User: The target is a DUF2064 domain-containing protein from an Actinomycetes bacterium, and the binder is a 65-residue minibinder.

Target sequence: MSPGKKKQAIKAVVLVDAPAGSSLPALEGALPLDRREALSGALLRRTGEWAKSLTGMEPSVVEIGGLAAATAGAETVVIVRPALVRLSLDHAHDVRDDLAHGCGLVVGPTLTGGWYLLALSPVNQDLIQAAGDGTSGTAGSLLAAAQNVSGLEVGLLGAERDLVRPADVKAAQADPLVDLEISRLIT

Starting binder sequence: MSEEEKEERKEAKKKILEAFSKLIIALELVEEEYNDGEIDDEVLEIALDTHEVIMDDLRKLYKKL

Here is the predicted structure of the unmutated complex.
């Protein structure tokens, strides 16, 4: 944030898979339905808590079709997907830091070629459209679109493994830093 | 910083972002190969670990510019 300017409130939006309440169908080979439902719910709740801690306010929770409306009227928005076993204080610090340094777009990429976090200041509906639903292929499309926005400074967060295929479950099972709640659901 | 140095930094950041984008595209291809059965879990893990390390290093350089 430039010296002498007031800080702008950040609006947080949690972007969920469509239809809402989808239970990680790509993990069918690794986890039974009841575990996928519980895991999906835990990821959503934890992501919402993270978003609330970032902004001090309850996030909007929307599917892709509601994203344009949920971000309309906001100056600064953070869109986060319940894709990671843990969003941390480091992620919140990094997004705030990039925004404070004047990034108009901040991207948190996944190791599937999507994104887990997108920040925009000011809100740019063309970039939101290019960002799609955050699944594979969408981070590349977003960054390509960003190259065409004159004067846009882009911030990058650390690449993260999202929990979208059976191999990701195996990786999470082996990770001692995975929170106990999540660890119990994937074992 | 001179105007020439600012332009050099801007161009360097642009090139790093382009490299980052190419790594993201490569991850998409790795996923496709894995889903097609052309690579197994072991190869997938190596590819993901390698990309994560490279992306992290590029991000660190990017942030310093």
């Amino acid at each position: 944030m430039s010296p002498g300017k007031k800080k702008q409130a950040i609006k947080a939006v949690v972007l969920v898979d469509a239809p809402a309440g989808s239970s990680l169908p790509a993990l069918e080979g690794a986890l039974p339905l009841d575990r996928r439902e519980a895991l999906s719910g835990a990821l959503l709740r934890r992501t919402g808590e993270w978003a609330k801690s970032l902004t001090g306010m309850e996030p909007s929770v929307v599917e892709i079709g509601g994203l344009a409306a949920a971000t309309a009227g906001a100056e600064t928005v953070v869109i986060v997907r319940p894709a990671l076993v843990r969003l941390s204080l480091d992620h919140a610090h990094d997004v705030r830091d990039d925004l404070a340094h004047g990034c108009g777009l901040v991207v948190g990429p996944t190791l599937t070629g999507g994104w887990y976090l997108l920040a925009l200041s000011p809100v740019n509906q063309d970039l939101i459209q290019a960002a799609g639903d955050g699944t594979s292929g969408t981070a590349g499309s977003l960054l390509a679109a960003a190259q065409n926005v004159s004067g846009l400074e882009v911030g990058l967060l650390g690449a993260e493994r999202d929990l979208v295929r059976p191999a990701d479950v195996k990786a999470a099972q082996a990770d001692p830093l995975v929170d106990l709640e999540i660890s119990r659901l994937i074992t | 910083m001179s105007e020439e140095e600012k332009e050099e930094r801007k161009e360097a950041k642009k090139k790093i972002l382009e490299a980052f984008s190419k790594l993201i595209i490569a991850l998409e291809l790795v996923e496709e190969e894995y889903n097609d059965g052309e690579i197994d879990d072991e190869v997938l893990e190596i590819a993901l670990d390698t990309h994560e390390v490279i992306m992290d290093d590029l991000r660190k350089l990017y942030k310093k510019l």

Where do they meet?

Expert: Two binder helices lie across a target surface that includes Pro109, Leu111, Ala139, Val154 and Leu156, bordered by charged residues such as Asp94, Glu153, Arg161 and Lys170. Every site residue numbered 94 or higher belongs to the target, and lower numbers belong to the binder. All structures and effects here are computed predictions about the interface, not measurements. Each mutant is compared with the parent, meaning the best design so far.

User: Identify the impact of D41E and R59Y on binding strength.

Expert: Predicted binding strength decreases sharply. In the binder's second helix, Asp41 forms a salt bridge with target Lys170, which the longer glutamate fails to keep. Arg59, further along, pairs with target Asp94, hydrogen-bonds to the Leu156 backbone and lies along residues 156 to 158. Tyrosine retains only the packing. Lost polar links are a likely cost, though the two replacements cannot be separated.

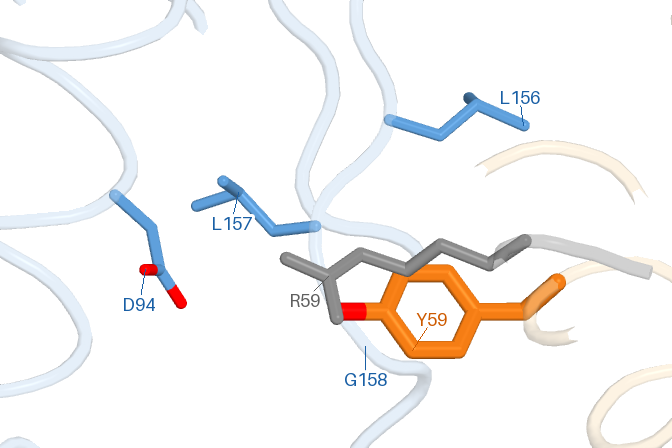
R59Y beside target Asp94 and residues 156 to 158, with the old side chain gray, the new one orange and target residues blue. Throughout, dashed lines are the polar contacts of just the one model drawn; the text counts only contacts that most of the models share.

User: Tighter or looser binding after K14M, E28G and E45S?

Expert: Much looser, by prediction. In the first helix, Met14 makes fuller contact with target Gln147 than lysine does, but Gly28 gives up glutamate's contact with Gly137. In the second, Ser45 loses the salt bridge to target Arg161. Binder Asp49 picks up that arginine, apparently without making up the loss. Glycine may also destabilize its helix.

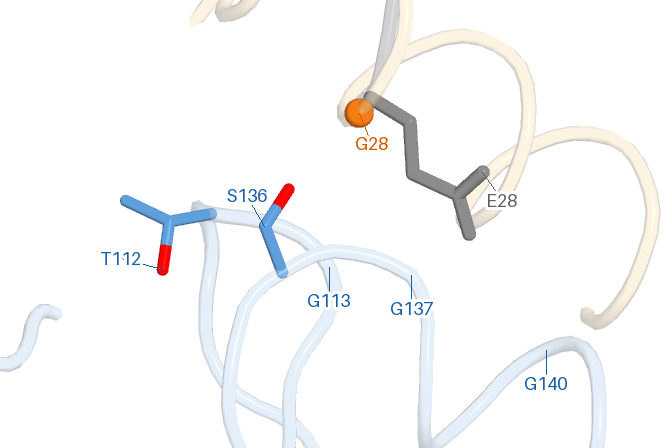
E28G near target Thr112, Gly113, Ser136, Gly137 and Gly140.

User: Predict the consequence of K13T and E45Q for target engagement.

Expert: Probably much weaker engagement. The parent's Lys13 pairs with target Glu153 and its Glu45 with Arg161, and both replacements remove the charge those salt bridges need. The mutant cannot be placed reliably on the target, so its contacts are unknown and this explanation is tentative.

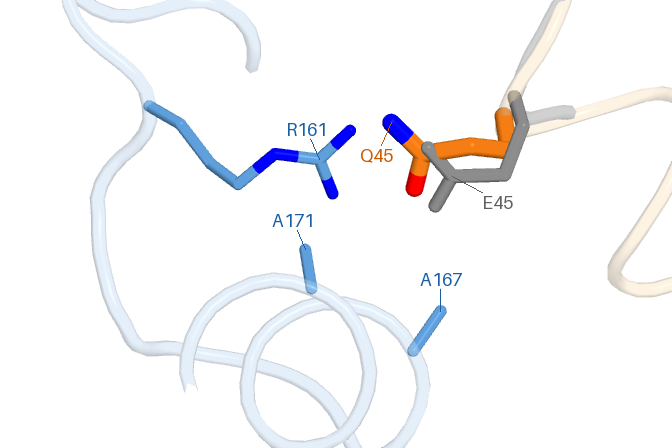
E45Q, laid onto the parent's pose, near target Arg161, Ala167 and Ala171.

User: In which direction do D41S, D49E and R59I push binding?

Expert: Downward, in the model. Ser41 loses target Lys170, and Glu49 lacks even aspartate's faint contact with Arg161. Ile59 rests against Leu156 and Ala159 but cannot make arginine's polar bonds. The binder also shifts, gaining contacts along its first helix while Glu45 parts from Arg161, so the cause may be spread across the interface.

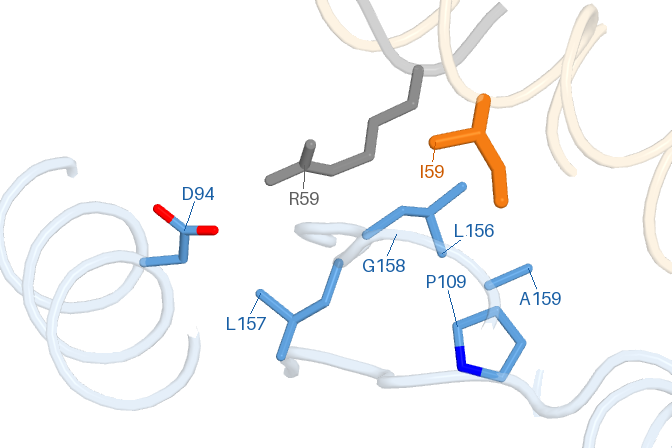
R59I with target Asp94, Pro109 and residues 156 to 159.

User: What is the impact of E45K and L48M on binding strength?

Expert: Predicted strength falls steeply. Met48 touches target Leu111 just as leucine does, while Lys45 breaks the pairing with Arg161 and puts a positive charge near target arginines. The charge reversal is the likelier culprit, even though binder Asp49 and Glu52 now pair with Arg161.

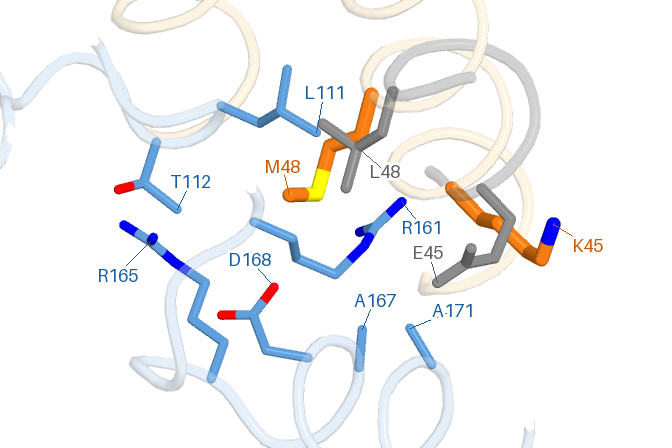
L48M and E45K near target Leu111, Arg161, Arg165 and Asp168.

User: Tighter or looser after E18Q, F20H and E28Q?

Expert: Far looser, as modelled. Position 18 only grazes target Gln147 either way, and Gln28 trades contact with Gly137 for a hydrogen bond to Ser136. Phe20 spans target Pro109 and Leu156, whereas the smaller, more polar histidine reaches only Pro109. Binder Ile24 also loses Ala139. Poorer coverage of this hydrophobic patch is a plausible cause.

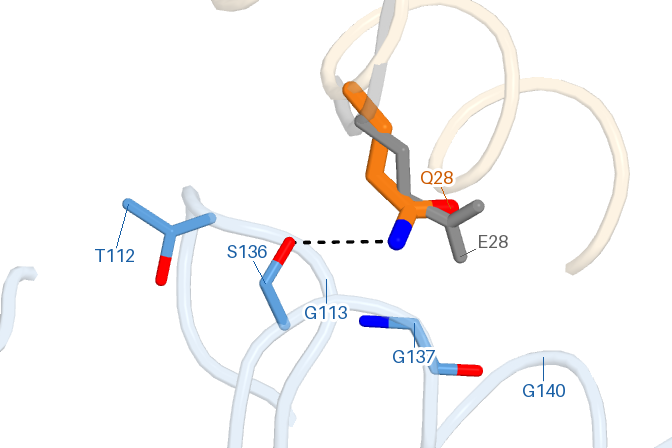
E28Q near target Thr112, Ser136 and Gly137.

User: What do S21N, E45L and L48I mean for engagement?

Expert: Much weaker engagement is expected. Asn21 merely brushes target Gly140, as serine does Leu143. Leu45 exchanges the Arg161 salt bridge for contact with Ala171, and Ile48 leaves Leu111 to lean on Arg161. That arginine thus gets a nonpolar neighbor in place of an acidic partner, which probably suits it poorly.

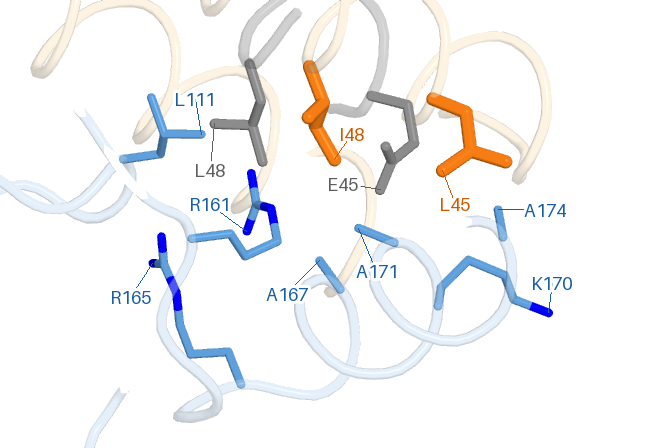
L48I and E45L near target Leu111, Arg161, Arg165 and Ala171.

User: Which way do D49I and E52S push binding?

Expert: Nowhere; predicted binding stays about level. Ile49 drops a marginal contact with target Arg161, and Ser52 still touches Leu111 as glutamate does. Neither acid forms a salt bridge in this parent, which may be why both can go. The starting design remains the parent.

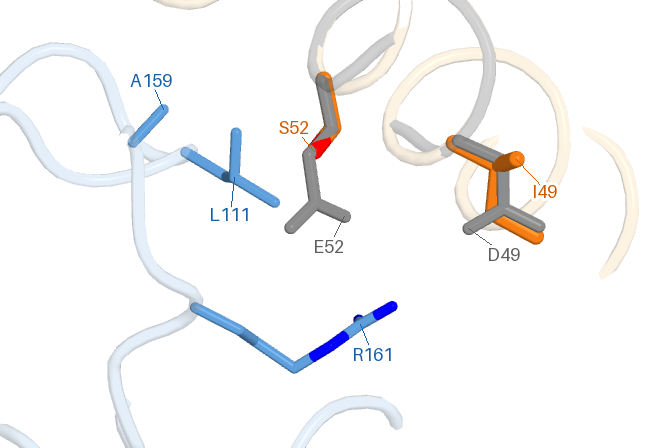
E52S and D49I beside target Leu111, Ala159 and Arg161.

User: Identify the impact of I24V, E45D and H51L.

Expert: Predicted binding strength increases. Val24, in the first helix, keeps target Ala139 but lets go of Gly113, and nearby binder Ser21 settles against Leu143. Asp45 preserves the Arg161 salt bridge with a shorter side chain. Position 51 has no lasting target contact as histidine or leucine. Smaller side chains may allow a closer fit, but the contacts do not clearly explain the gain. All three replacements carry into the new parent.

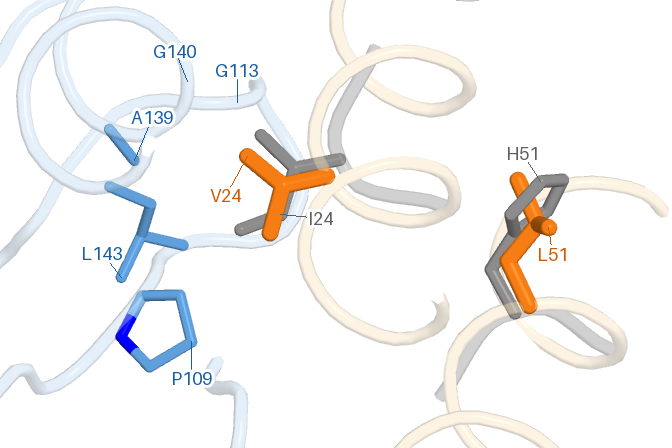
I24V and H51L with target Pro109, Gly113, Ala139, Gly140 and Leu143.

User: Tighter or looser after E31Y and L48Q?

Expert: Tighter, the prediction says. In the first helix, Glu31 touches target Thr112 and pairs with Arg165. Tyrosine gives up that pairing but spreads across Thr112, Ser136 and Val164. Gln48 keeps leucine's contact with Leu111 and adds hydrogen bonds to its backbone and to Arg165. The binder's acids also rearrange: Asp41 and Asp45 now pair with Arg165, and Asp49 takes over Arg161. Broader packing and a richer polar network could both contribute, and this mutant becomes the parent.

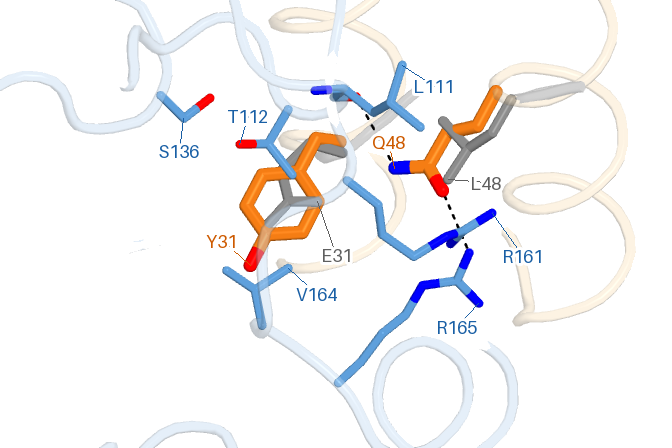
L48Q and E31Y among target Leu111, Thr112, Ser136, Arg161, Val164 and Arg165.

User: Predict the consequence of S21K and E28N.

Expert: Probably no real change in engagement. Lys21 extends past serine's contact with target Leu143 to reach Ala144 and hydrogen-bond with Gln147. Asn28 stays against Gly137 and adds a hydrogen bond to Ser136. Such bonds may do little more than replace bonds to water. Neither replacement is kept.

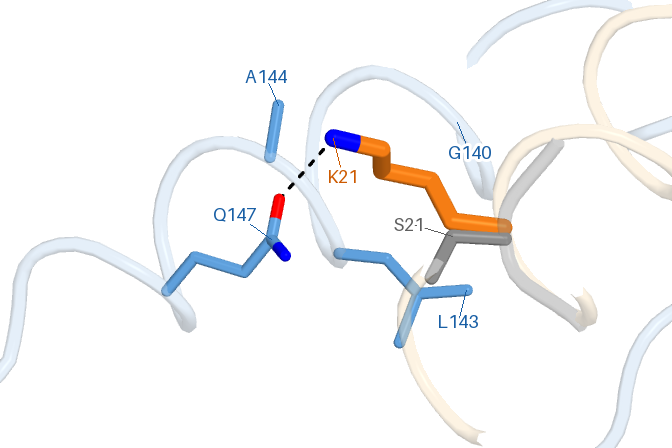
S21K beside target Gly140, Leu143, Ala144 and Gln147.

User: In which direction do Y34L, Q48E and M55A push binding?

Expert: Steeply downward in the prediction, which finds no trustworthy placement for the mutant. In the parent, Tyr34 lies against target Arg165, Gln48 bonds to Arg165 and the Leu111 backbone, and Met55 skims Pro109 and Ala159. Leucine lacks the aromatic face, glutamate lacks the amide's hydrogen-bond donor, and alanine removes bulk. Any of these could be responsible.

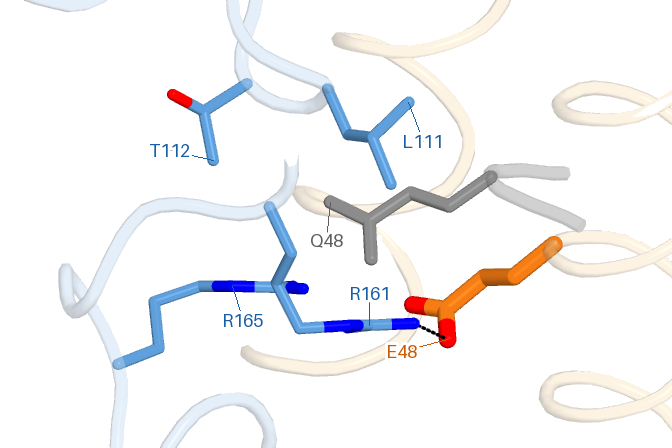
Q48E near target Leu111, Thr112, Arg161 and Arg165.

User: How do V24A and R59K affect binding strength?

Expert: Computed strength decreases. In this parent Val24 fits against target Gly113, Ala139 and Leu143, while alanine hardly reaches the surface. Lys59 keeps the positive charge and still lies along residues 156 to 158, yet loses the bonds to Asp94 and the Leu156 backbone. Those seem to need the reach and shape of arginine's guanidinium group, though either replacement could account for the decline.

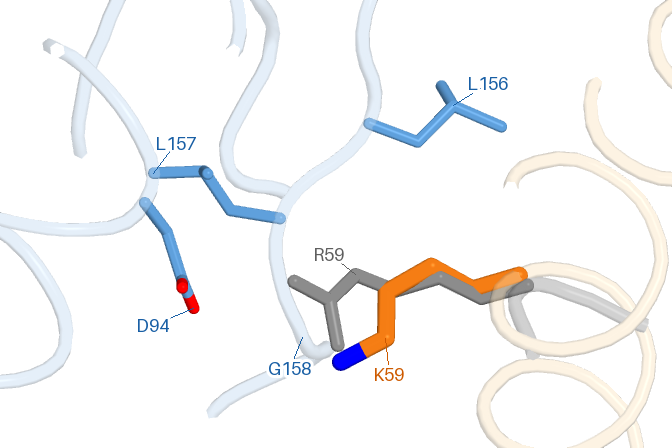
R59K with target Asp94, Leu156, Leu157 and Gly158.

User: Tighter or looser after Y31Q, R59V and K63H?

Expert: Looser, by prediction. Gln31 keeps only target Thr112 from tyrosine's footprint. Val59 touches Leu156 and Leu157 but has no polar group for Asp94. His63, near the binder's end, trades lysine's salt bridge with Asp98 for a hydrogen bond to the Leu156 backbone. Both target aspartates lose their partners, which new contacts around Ala159 apparently fail to offset.

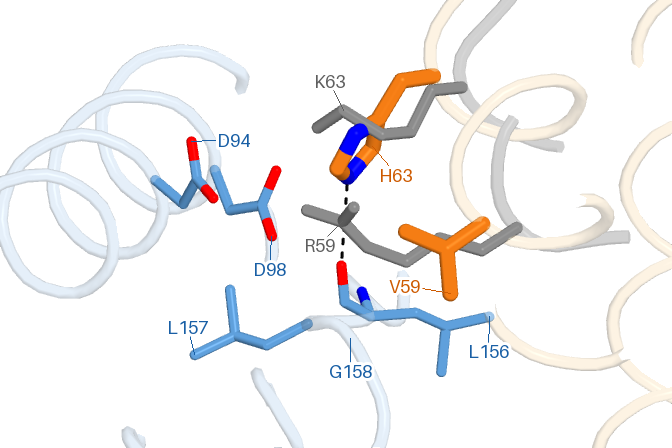
R59V and K63H near target Asp94, Asp98 and residues 156 to 158.

User: What follows for engagement from F20L and R59L?

Expert: Probably weaker engagement. Leu20 keeps target Leu156 but misses Pro109, which binder Val24 touches instead. Leu59 retains only Leu157, and binder Tyr62 loses its hydrogen bond to the Val154 backbone. Leucine appears too short to do the whole job at either position, although their separate costs are unknown.

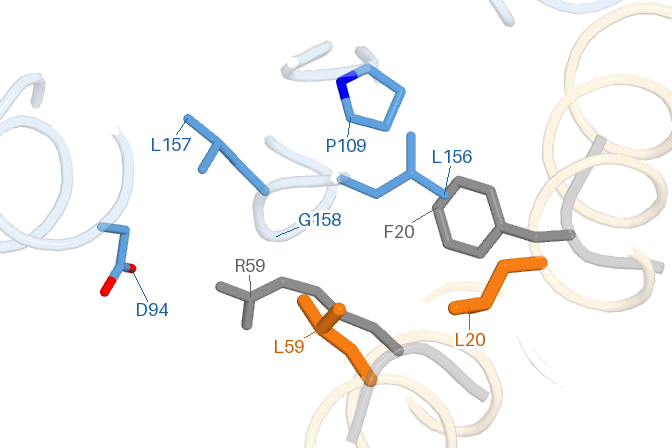
R59L and F20L with target Asp94, Pro109 and residues 156 to 158.

User: Which way do S21K, E32Q and Y34W push binding?

Expert: It stays put, as far as the model can tell. Lys21 again reaches target Ala144 and Gln147 without an overall gain. Position 32 stays off the target with either side chain. Trp34 rests against Arg165 as tyrosine does, suggesting that either aromatic ring serves.

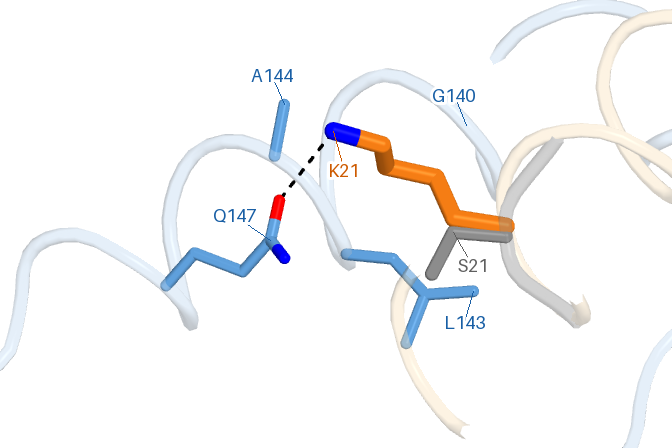
S21K near target Gly140, Leu143, Ala144 and Gln147.

User: Identify the impact of E28A and Y62R.

Expert: Predicted binding strength is essentially unaffected. Ala28 only skims the target loops around Gly113 and Gly137, where glutamate makes firmer contact with Gly137. Arg62 keeps the hydrogen bond to the Val154 backbone but loses tyrosine's packing against Val154 and Leu156. Binder Arg59 also loses its polar bonds. The contacts do not explain why this costs so little, and they caution against calling those bonds indispensable.

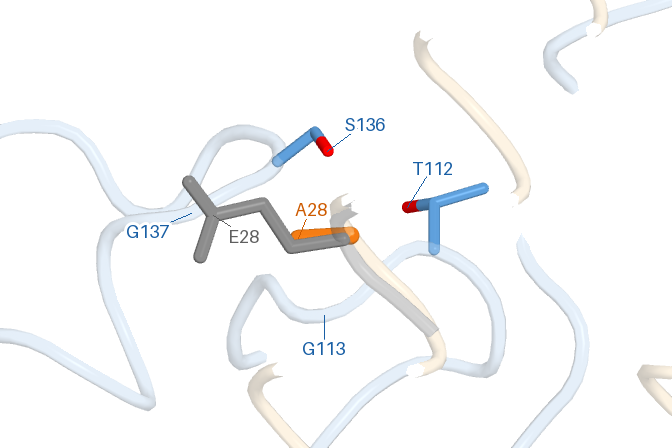
E28A beside target Thr112, Gly113, Ser136 and Gly137.

User: Which design comes out best overall?

Expert: The one carrying I24V, E31Y, E45D, L48Q and H51L. It is predicted to bind far better than the start, with a confidently modelled interface.

Final binder sequence: MSEEEKEERKEAKKKILEAFSKLVIALELVYEEYNDGEIDDEVLDIAQDTLEVIMDDLRKLYKKL

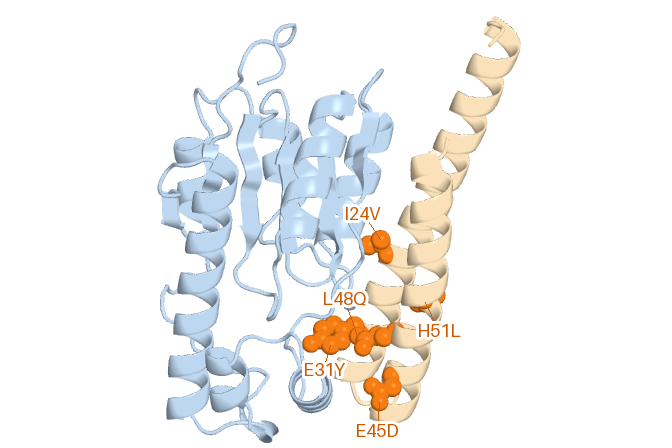
The final complex, with the target pale blue, the binder pale orange and side chains that differ from the start as orange spheres.

User: What does this target want from a binder?

Expert: The predictions favor a hydrophobic center with matched charges around it, though every mutant combines replacements, so individual roles are inferred. On the binder's first helix, they favor Phe20 over target Pro109 and Leu156, a medium-sized Val24 against Ala139 and Leu143, Tyr31 across Thr112, Ser136 and Val164, and an aromatic ring at 34 against Arg165.

On the second helix, they favor acids at 41 and 45 facing the target's basic patch, with Asp49 joining in, and Gln48 linking the Leu111 backbone to Arg165. Arginine is preferred at 59, since every mutant replacing it fares worse. Lys13 and Lys63 complement target Glu153 and Asp98. Positions 21, 28, 32, 52 and 62 tolerate some variation, and extra hydrogen bonds at 21 and 28 bring no clear predicted benefit.

The changes to avoid, by these predictions, are removing or reversing the negative charge at 45, replacing Arg59, shrinking Phe20 and cutting position 24 down to alanine.